Q: What is the target?

A: A SUN domain-containing protein from Knipowitschia caucasica, possibly just one domain of it.

Q: I have these starting sequences.

Target: MARRSARLENAGYYDVDGSPRISYSTGTQRHSFPQDQVRPPQVRVSEPVQRPEPVQRSEPVQRPEPVQRPEPVQRSEPVQRSEQTRSWRWFNWFSWGLLLKLLFSLTSLVVSEVNLGSLRKELHHLQQDLGRLQTMAHPQATLWGNFALASHGAQVLTAFSSSTHQQKGSPSWLTPYSPWEVIKGQYYPLVPGHCWAFSGQTGELFVALSQKIHVSHITVGHISKEQSVTGEILSAPKAFALYGLEEVDGPKVHLGTFQYESDGDSFQTFEIKEHTSNIFRFVKLEVLTNHGLEDYTCLYNFRVHGKIPEAATTW

Binder, a 63-residue minibinder: MKSIKEQALEQMRKVLKDDEDLDSYDYKILGMVYYEDDDVVIINLQAIDRDGNPFDLNIIIRF

Predicted starting complex, target first:
Amino acid sequence: MARRSARLENAGYYDVDGSPRISYSTGTQRHSFPQDQVRPPQVRVSEPVQRPEPVQRSEPVQRPEPVQRPEPVQRSEPVQRSEQTRSWRWFNWFSWGLLLKLLFSLTSLVVSEVNLGSLRKELHHLQQDLGRLQTMAHPQATLWGNFALASHGAQVLTAFSSSTHQQKGSPSWLTPYSPWEVIKGQYYPLVPGHCWAFSGQTGELFVALSQKIHVSHITVGHISKEQSVTGEILSAPKAFALYGLEEVDGPKVHLGTFQYESDGDSFQTFEIKEHTSNIFRFVKLEVLTNHGLEDYTCLYNFRVHGKIPEAATTW
Amino acid sequence: MKSIKEQALEQMRKVLKDDEDLDSYDYKILGMVYYEDDDVVIINLQAIDRDGNPFDLNIIIRF
């Protein structure tokens, strides 16, 4: 049977009769990855924004002991021996009084140092909690438009993306999440297990953006270790590369290679520093490694941020 | 005058009919979006192969 070659990776072009250009593919196959494409992360963007308002506590500070005015020493005429014996008894009493005051002062200092140590630990704990709340409250991605949002017209090109992982022995009525799940939303919270999985550690997601843009940032979302039933996120992507394309069959332009930190924020945003003047319709997210699960990798959320090009010169 | 989406559907049907590898399947449109900024229609299709497995096809039409 003579088979006409498929146009799986053909550039769009007009037919010989001048019809509009048409490109198509049939996709169910896994892509091979070049071994030398693994790169260290270029930028870590998970630094929290520090808020300058620590909560003031009005804990009473123990006042220092009152300064006791020493009694004036009464001067009397010198008297021999028995007066010295009496002076020794009073001197010993004063000496014990001074020792008791010194002991009380040292005890107060020790209690004060223990209290300061406890307060310092509490302040440090509160500062850490405040830092976590700040990073949870305003991920930078919520301030920018998302051009990879399906409800705004973005699409996953499933034929150019990795196949969905099928668990061996899973019931056929249990439908895995499609790659469209990754671009469905900006809405919190992510639900554990509600992610698109591809087999192995390497895979790709190909997205048609809702608008042609200059790409400035991307955001990758995953559940945190605290949300995970096991306390680990081994199926989370780790190293990944981003590519931009002007046309589906055109050259892919490497925009950067990044690393999702498993101990970082749930949504991590990465700045694009290369080719910022280029305009892209498509992006390809290429996952190179995950956090240690050999069977599959799960993607929860992917966002693309940027600027719509100006149609004409403007000020 | 036919809309851009209607023109794209006509081209889609022509492609599916003329390709020997594609003409024996019953396709369902999962999505169709017109991108006005570059005059492109992207159509996402699904069909069932002979083994009962779903497969996807993306048709990209430039005007």

Where is the site?

A: The binder's third strand pairs with the target segment around Ser23 to Gly27, while its other strands meet a surface that includes the target's Gln155, Lys212 and Arg281. All structures and binding outcomes here are computed predictions, not experimental measurements. Every mutation is in the binder and is made on the best design so far.

Q: Is predicted binding enhanced by Y35H?

A: No, greatly diminished. The binder's Tyr35, in the first strand, hydrogen-bonds to the target's Gln155 and Gly153 backbone and rests against Ser210 and Arg281. With histidine, no reliable pose emerges; the shorter side chain may not reach those partners.

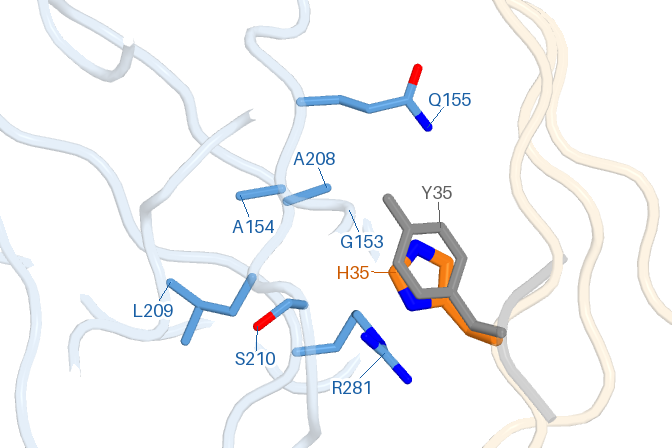
Y35H on the earlier pose near the target's Gly153, Gln155 and Arg281, with the old side chain gray, the new one orange and target residues blue. Dashes in these pictures mark polar contacts in a single prediction; the description keeps to bonds found in a majority of the models.

Q: Going by the predictions, would I regret ordering D21W+D37L?

A: Probably; modelled binding gets much worse. Both are binder loop positions: Asp21 forms a salt bridge with the target's Arg3, and Asp37 forms one with Arg281 while hydrogen-bonding to the Lys212 backbone. Hydrophobic replacements cannot pair with those charges, which may explain the uncertain placement, though neither can be blamed alone.

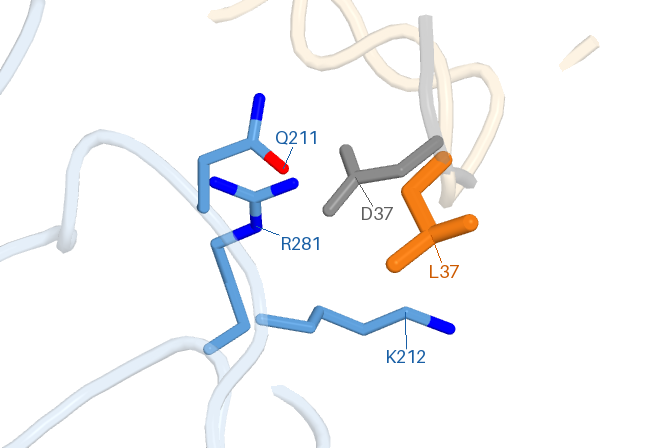
D37L on the earlier pose, beside the target's Gln211, Lys212 and Arg281.

Q: What would you expect K14D+L30F to do to binding strength?

A: Probably strengthen it. In the binder's helix, Lys14 has no lasting contact, whereas Asp14 forms a salt bridge with the target's Arg7 and hydrogen-bonds to Tyr13. The pose shifts, and the binder's Asp18 also engages the target's Arg7 and Ser5. Position 30, in the first strand, makes no consistent contact either way. Charge pairing is a plausible reason, but the mutations come together, and both are carried forward.

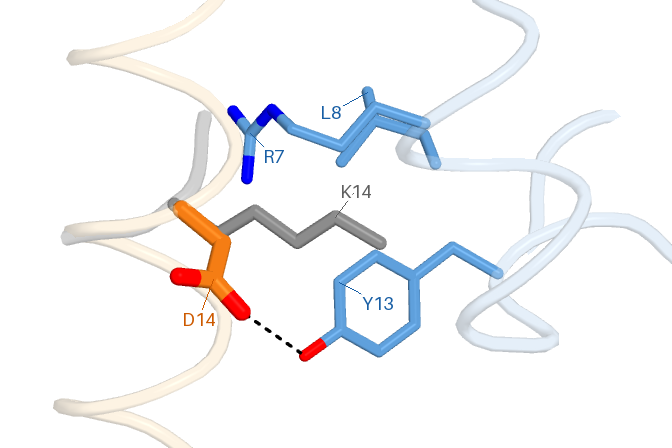
K14D, with the old binder on the new pose, near the target's Arg7, Leu8 and Tyr13.

Q: Say whether F30Q raises predicted binding.

A: It doesn't; it stays about flat. Neither residue keeps a hold on the target, so an aromatic ring seems unnecessary here. That hints that Asp14 drives the previous gain, without proving it. Phe30 stays.

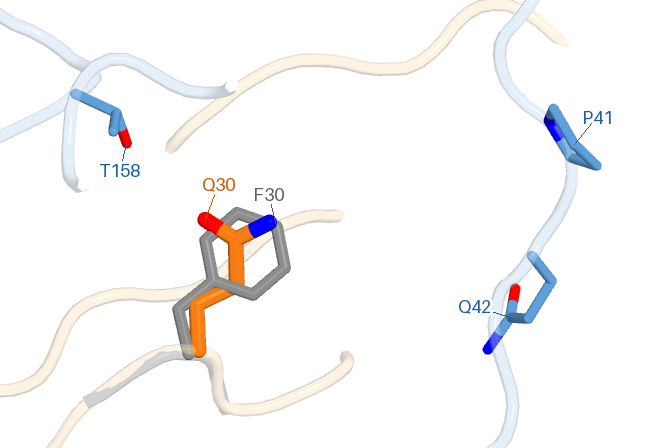
F30Q with the target's Pro41, Gln42 and Thr158.

Q: Does D49L+I60L enhance modelled binding?

A: No, it diminishes it sharply. The binder's Asp49, in the second strand, has a salt bridge to the target's Arg30. Its Ile60, in the third, pairs backbones with the target's Ser23 and touches Val248. The variant has no dependable pose. Either the lost charge or the loss of isoleucine's strand-favoring branched shape could be responsible.

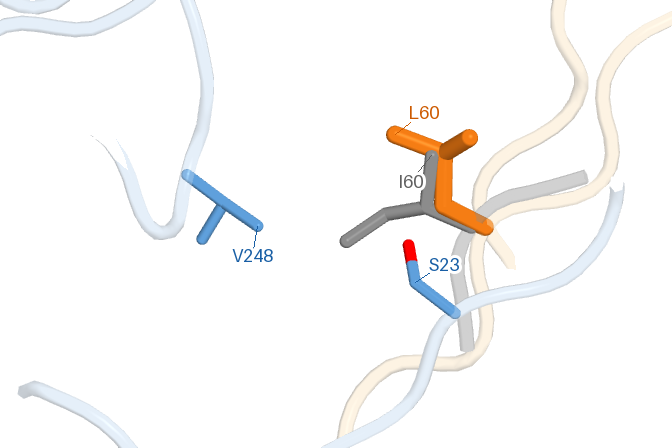
I60L on the earlier pose, beside the target's Ser23 and Val248.

Q: Is D56S+R62T an order I'd regret, as far as predicted binding goes?

A: Probably; the prediction is far worse. Both lie on the binder's third strand. Asp56 hydrogen-bonds to the target's His31 and Thr158, and Arg62 forms a salt bridge with Glu247. Small neutral residues could still pair backbones, yet the complex is unresolved, suggesting that at least one original side chain matters.

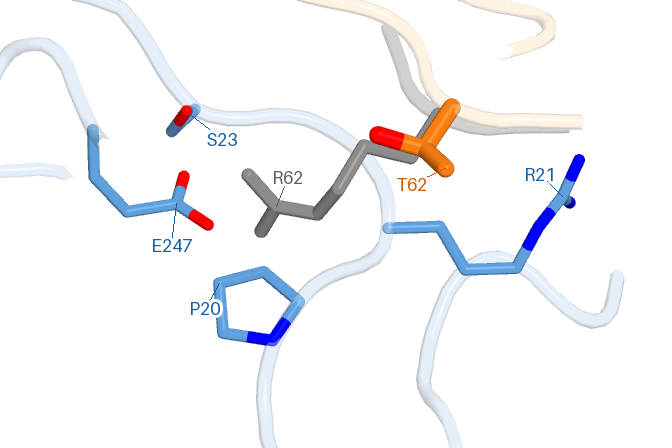
R62T on the earlier pose, near the target's Arg21, Ser23 and Glu247.

Q: What should N44H do to binding, if anything?

A: It is expected to weaken it greatly. The binder's Asn44, in the second strand, hydrogen-bonds to the backbone of the target's Val156. With histidine the binder cannot be placed reliably, perhaps because a bulkier ring cannot reproduce the amide's geometry.

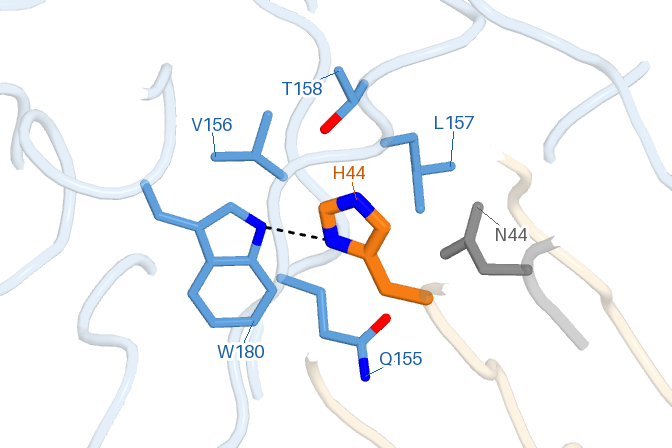
N44H with the target's Val156, Thr158 and Trp180.

Q: Tell me whether F30M+I60L raises computed binding.

A: It doesn't; it lowers it a great deal. The binder's Phe30 has no regular target partner, while its Ile60 lies against the target's Ser23 and Val248. Again no trustworthy pose results. Since position 30 tolerates glutamine and both variants containing I60L fare badly, leucine is the likelier cause, though it is not tested alone.

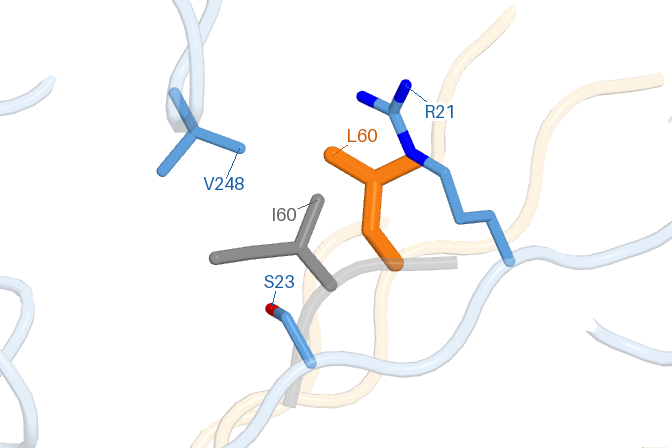
I60L with the target's Arg21, Ser23 and Val248.

Q: Is binding predicted to be enhanced by D18F?

A: Yes, greatly. In the binder's helix, Asp18 has a salt bridge to the target's Arg7 and a hydrogen bond to Ser5. Phe18 gives up the charge, bonds to Ser5 through its backbone, and lies against Arg7, Leu8 and now Ala11. That target helix apparently suits a broad hydrophobic ring.

The pose also shifts. The binder's third strand slides two residues along the target, so its Asp56 pairs with the target's Gln29 instead of Gly27, and its Phe55 gains the target's Thr28. This realignment may contribute too. D18F joins the best design so far.

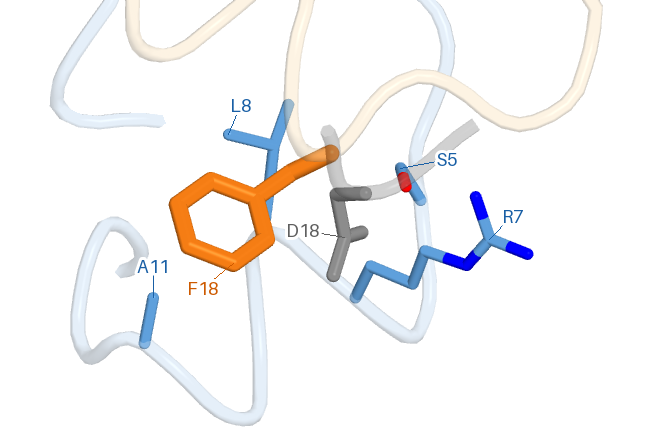
D18F with the target's Ser5, Arg7, Leu8 and Ala11.

Q: Would the predictions make me regret ordering F55V?

A: Probably; computed binding gets worse. Phe55, on the binder's third strand, rests on the target's Thr28 and Arg30; valine meets Thr26 and Arg30 instead. The pose moves, and the binder's Asp56 and Asn58 lose their backbone bonds to the target's Gln29 and Gly27. The larger ring may help hold that alignment.

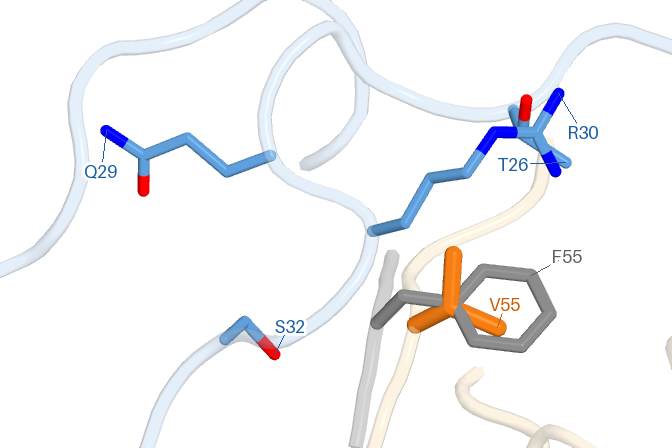
F55V, with the old binder on the new pose, near the target's Thr26, Gln29 and Arg30.

Q: What effect on binding do you expect from Y35S?

A: Probably a severe weakening. Serine keeps a hydroxyl but is presumably too short to reach the target's Gly153 and Gln155, or to cover Ser210 and Arg281, as tyrosine does. No convincing complex is predicted.

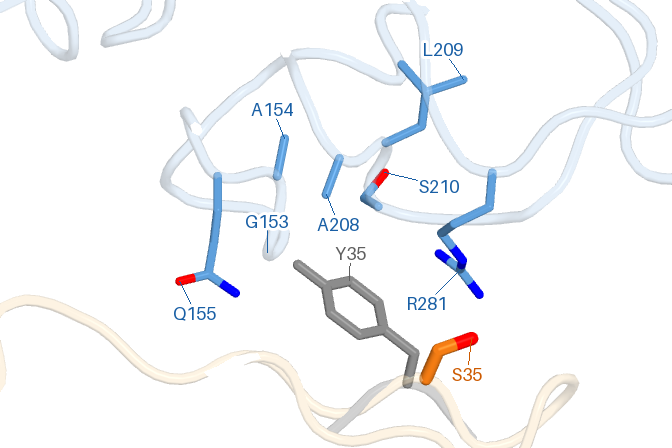
Y35S on the earlier pose, near the target's Gly153, Gln155 and Arg281.

Q: Say whether Y35M is predicted to raise binding.

A: It isn't; modelled binding falls steeply. Methionine offers length and hydrophobic surface, but lacks tyrosine's flat ring and its hydroxyl for bonding to the target's Gly153 and Gln155. The pose is again uncertain, so bulk alone seems insufficient.

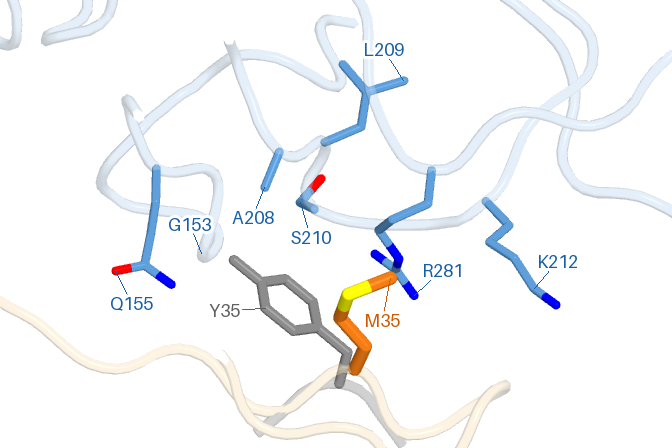
Y35M on the earlier pose, near the target's Gln155, Ser210 and Arg281.

Q: Does I59V enhance predicted binding?

A: No, it is much diminished. Ile59, on the binder's third strand, only grazes the target's Ser25 and Thr26; valine sits against Tyr24 in a shifted pose. The binder's Asp21, Phe55 and Asp56 lose their links to the target's Arg3, Thr28 and Gln29, respectively. The contacts don't explain why so small a mutation moves so much.

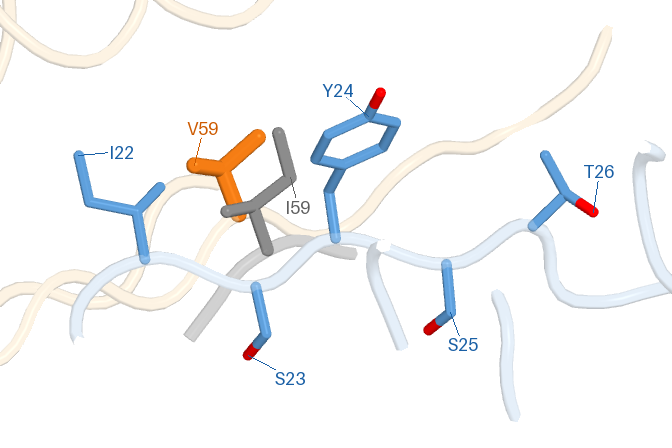
I59V with the target's Tyr24, Ser25 and Thr26.

Q: On predicted binding, would I regret N58D?

A: Probably; it comes out far worse. The binder's Asn58, also on the third strand, pairs with the target's Gly27, hydrogen-bonds to the Thr158 and Ala159 backbone, and touches Leu157 and Phe160. Aspartate keeps the contacts from Leu157 to Phe160 but pairs with Ser25 instead. The binder's Asn44 also loses its bonds to the target's Val156 and Thr158. A negative charge may sit poorly in this partly hydrophobic spot.

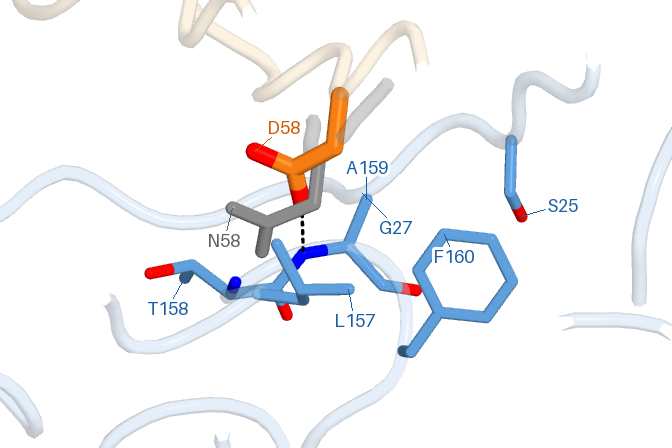
N58D with the target's Ser25, Gly27 and Leu157 to Phe160.

Q: What would you expect of F55K for binding strength?

A: Probably a weakening. Where phenylalanine lies against the target's Thr28 and Arg30, lysine just brushes Thr26 and Gly27, and the backbone bonds to Gln29 and Gly27 again disappear. Repulsion from Arg30 could contribute, but neutral valine also does worse, so the missing ring is the simpler inference.

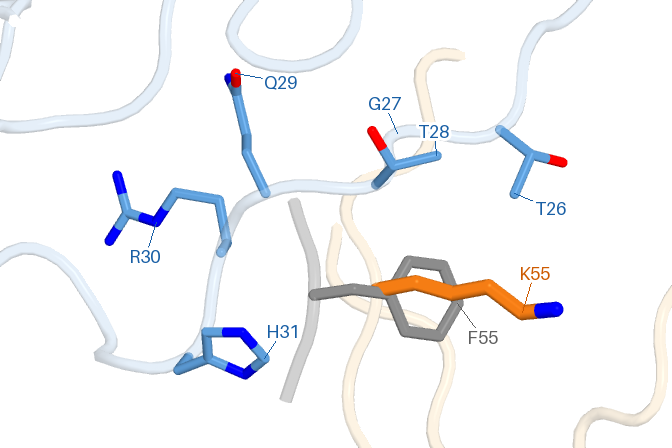
F55K with the target's Thr26, Gly27, Thr28 and Arg30.

Q: Say whether D56H raises modelled binding.

A: It doesn't; it lowers it. Histidine keeps Asp56's backbone pairing with the target's Gln29 and its contact with Thr158 and Ala159, but loses the hydrogen bond to His31. That bond may matter even when the strand stays paired; a new salt bridge from the binder's Asp23 to the target's Arg7 apparently doesn't compensate.

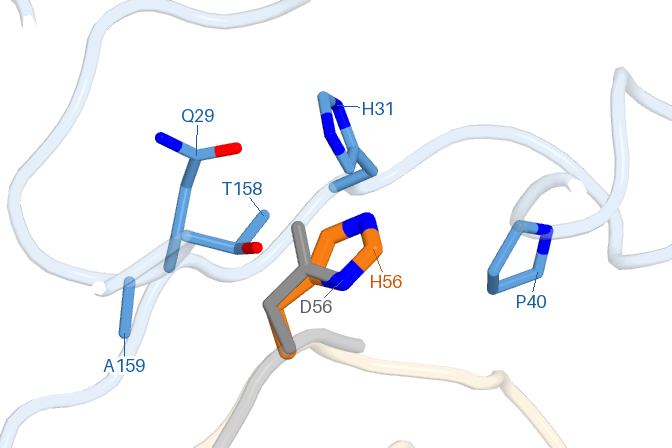
D56H with the target's Gln29, His31, Thr158 and Ala159.

Q: Is computed binding enhanced by Y35F?

A: No, greatly diminished. Phenylalanine keeps the ring and removes only the hydroxyl, the presumed link to the target's Gly153 and Gln155, yet no reliable pose remains. Taken with histidine, serine and methionine, this suggests the site needs a hydroxyl held at tyrosine's reach.

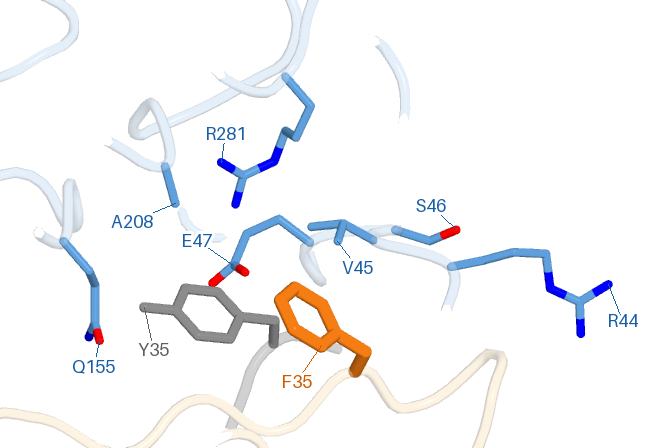
Y35F with the target's Arg44 to Glu47, Gln155 and Arg281.

Q: Which design is best overall?

A: The one carrying K14D+D18F+L30F, predicted to bind far better than the start, with a confidently modelled interface.

Its sequence: MKSIKEQALEQMRDVLKFDEDLDSYDYKIFGMVYYEDDDVVIINLQAIDRDGNPFDLNIIIRF

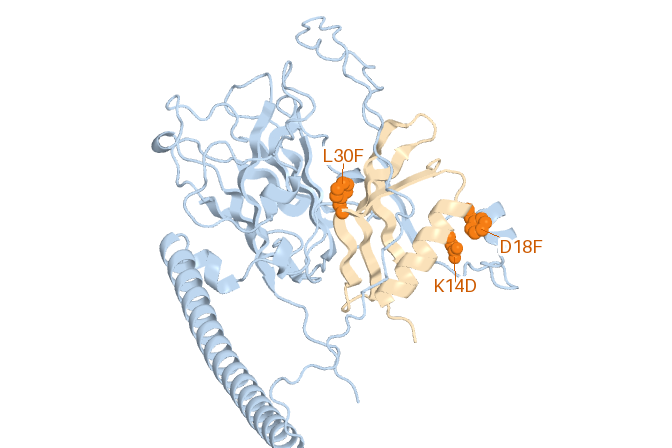
The final complex, with the target pale blue, the binder pale orange and side chains that differ from the start as orange spheres.

Q: What does this target want from a binder?

A: On the binder's helix, the predictions favor a hydrophobic ring at 18 against the target's Arg7, Leu8 and Ala11, and probably aspartate at 14 beside Tyr13. On the first two strands, they favor Tyr35, with both ring and hydroxyl, and the compact amide of Asn44. Position 30 appears more forgiving.

They also favor a third strand paired with the target from Ser23 to Gln29, with aromatic Phe55, Asp56 facing the target's His31, neutral Asn58 and Ile59. The binder's Ile60, Arg62 and acidic residues at 21, 37 and 49 look worth keeping, though that evidence comes only from paired mutations.

The predictions argue against replacing Tyr35, putting histidine at 44 or 56, adding a negative charge at 58, or swapping salt-bridging aspartates wholesale for hydrophobic residues. Even conservative mutations on the third strand call for caution, since they can shift its alignment with the target.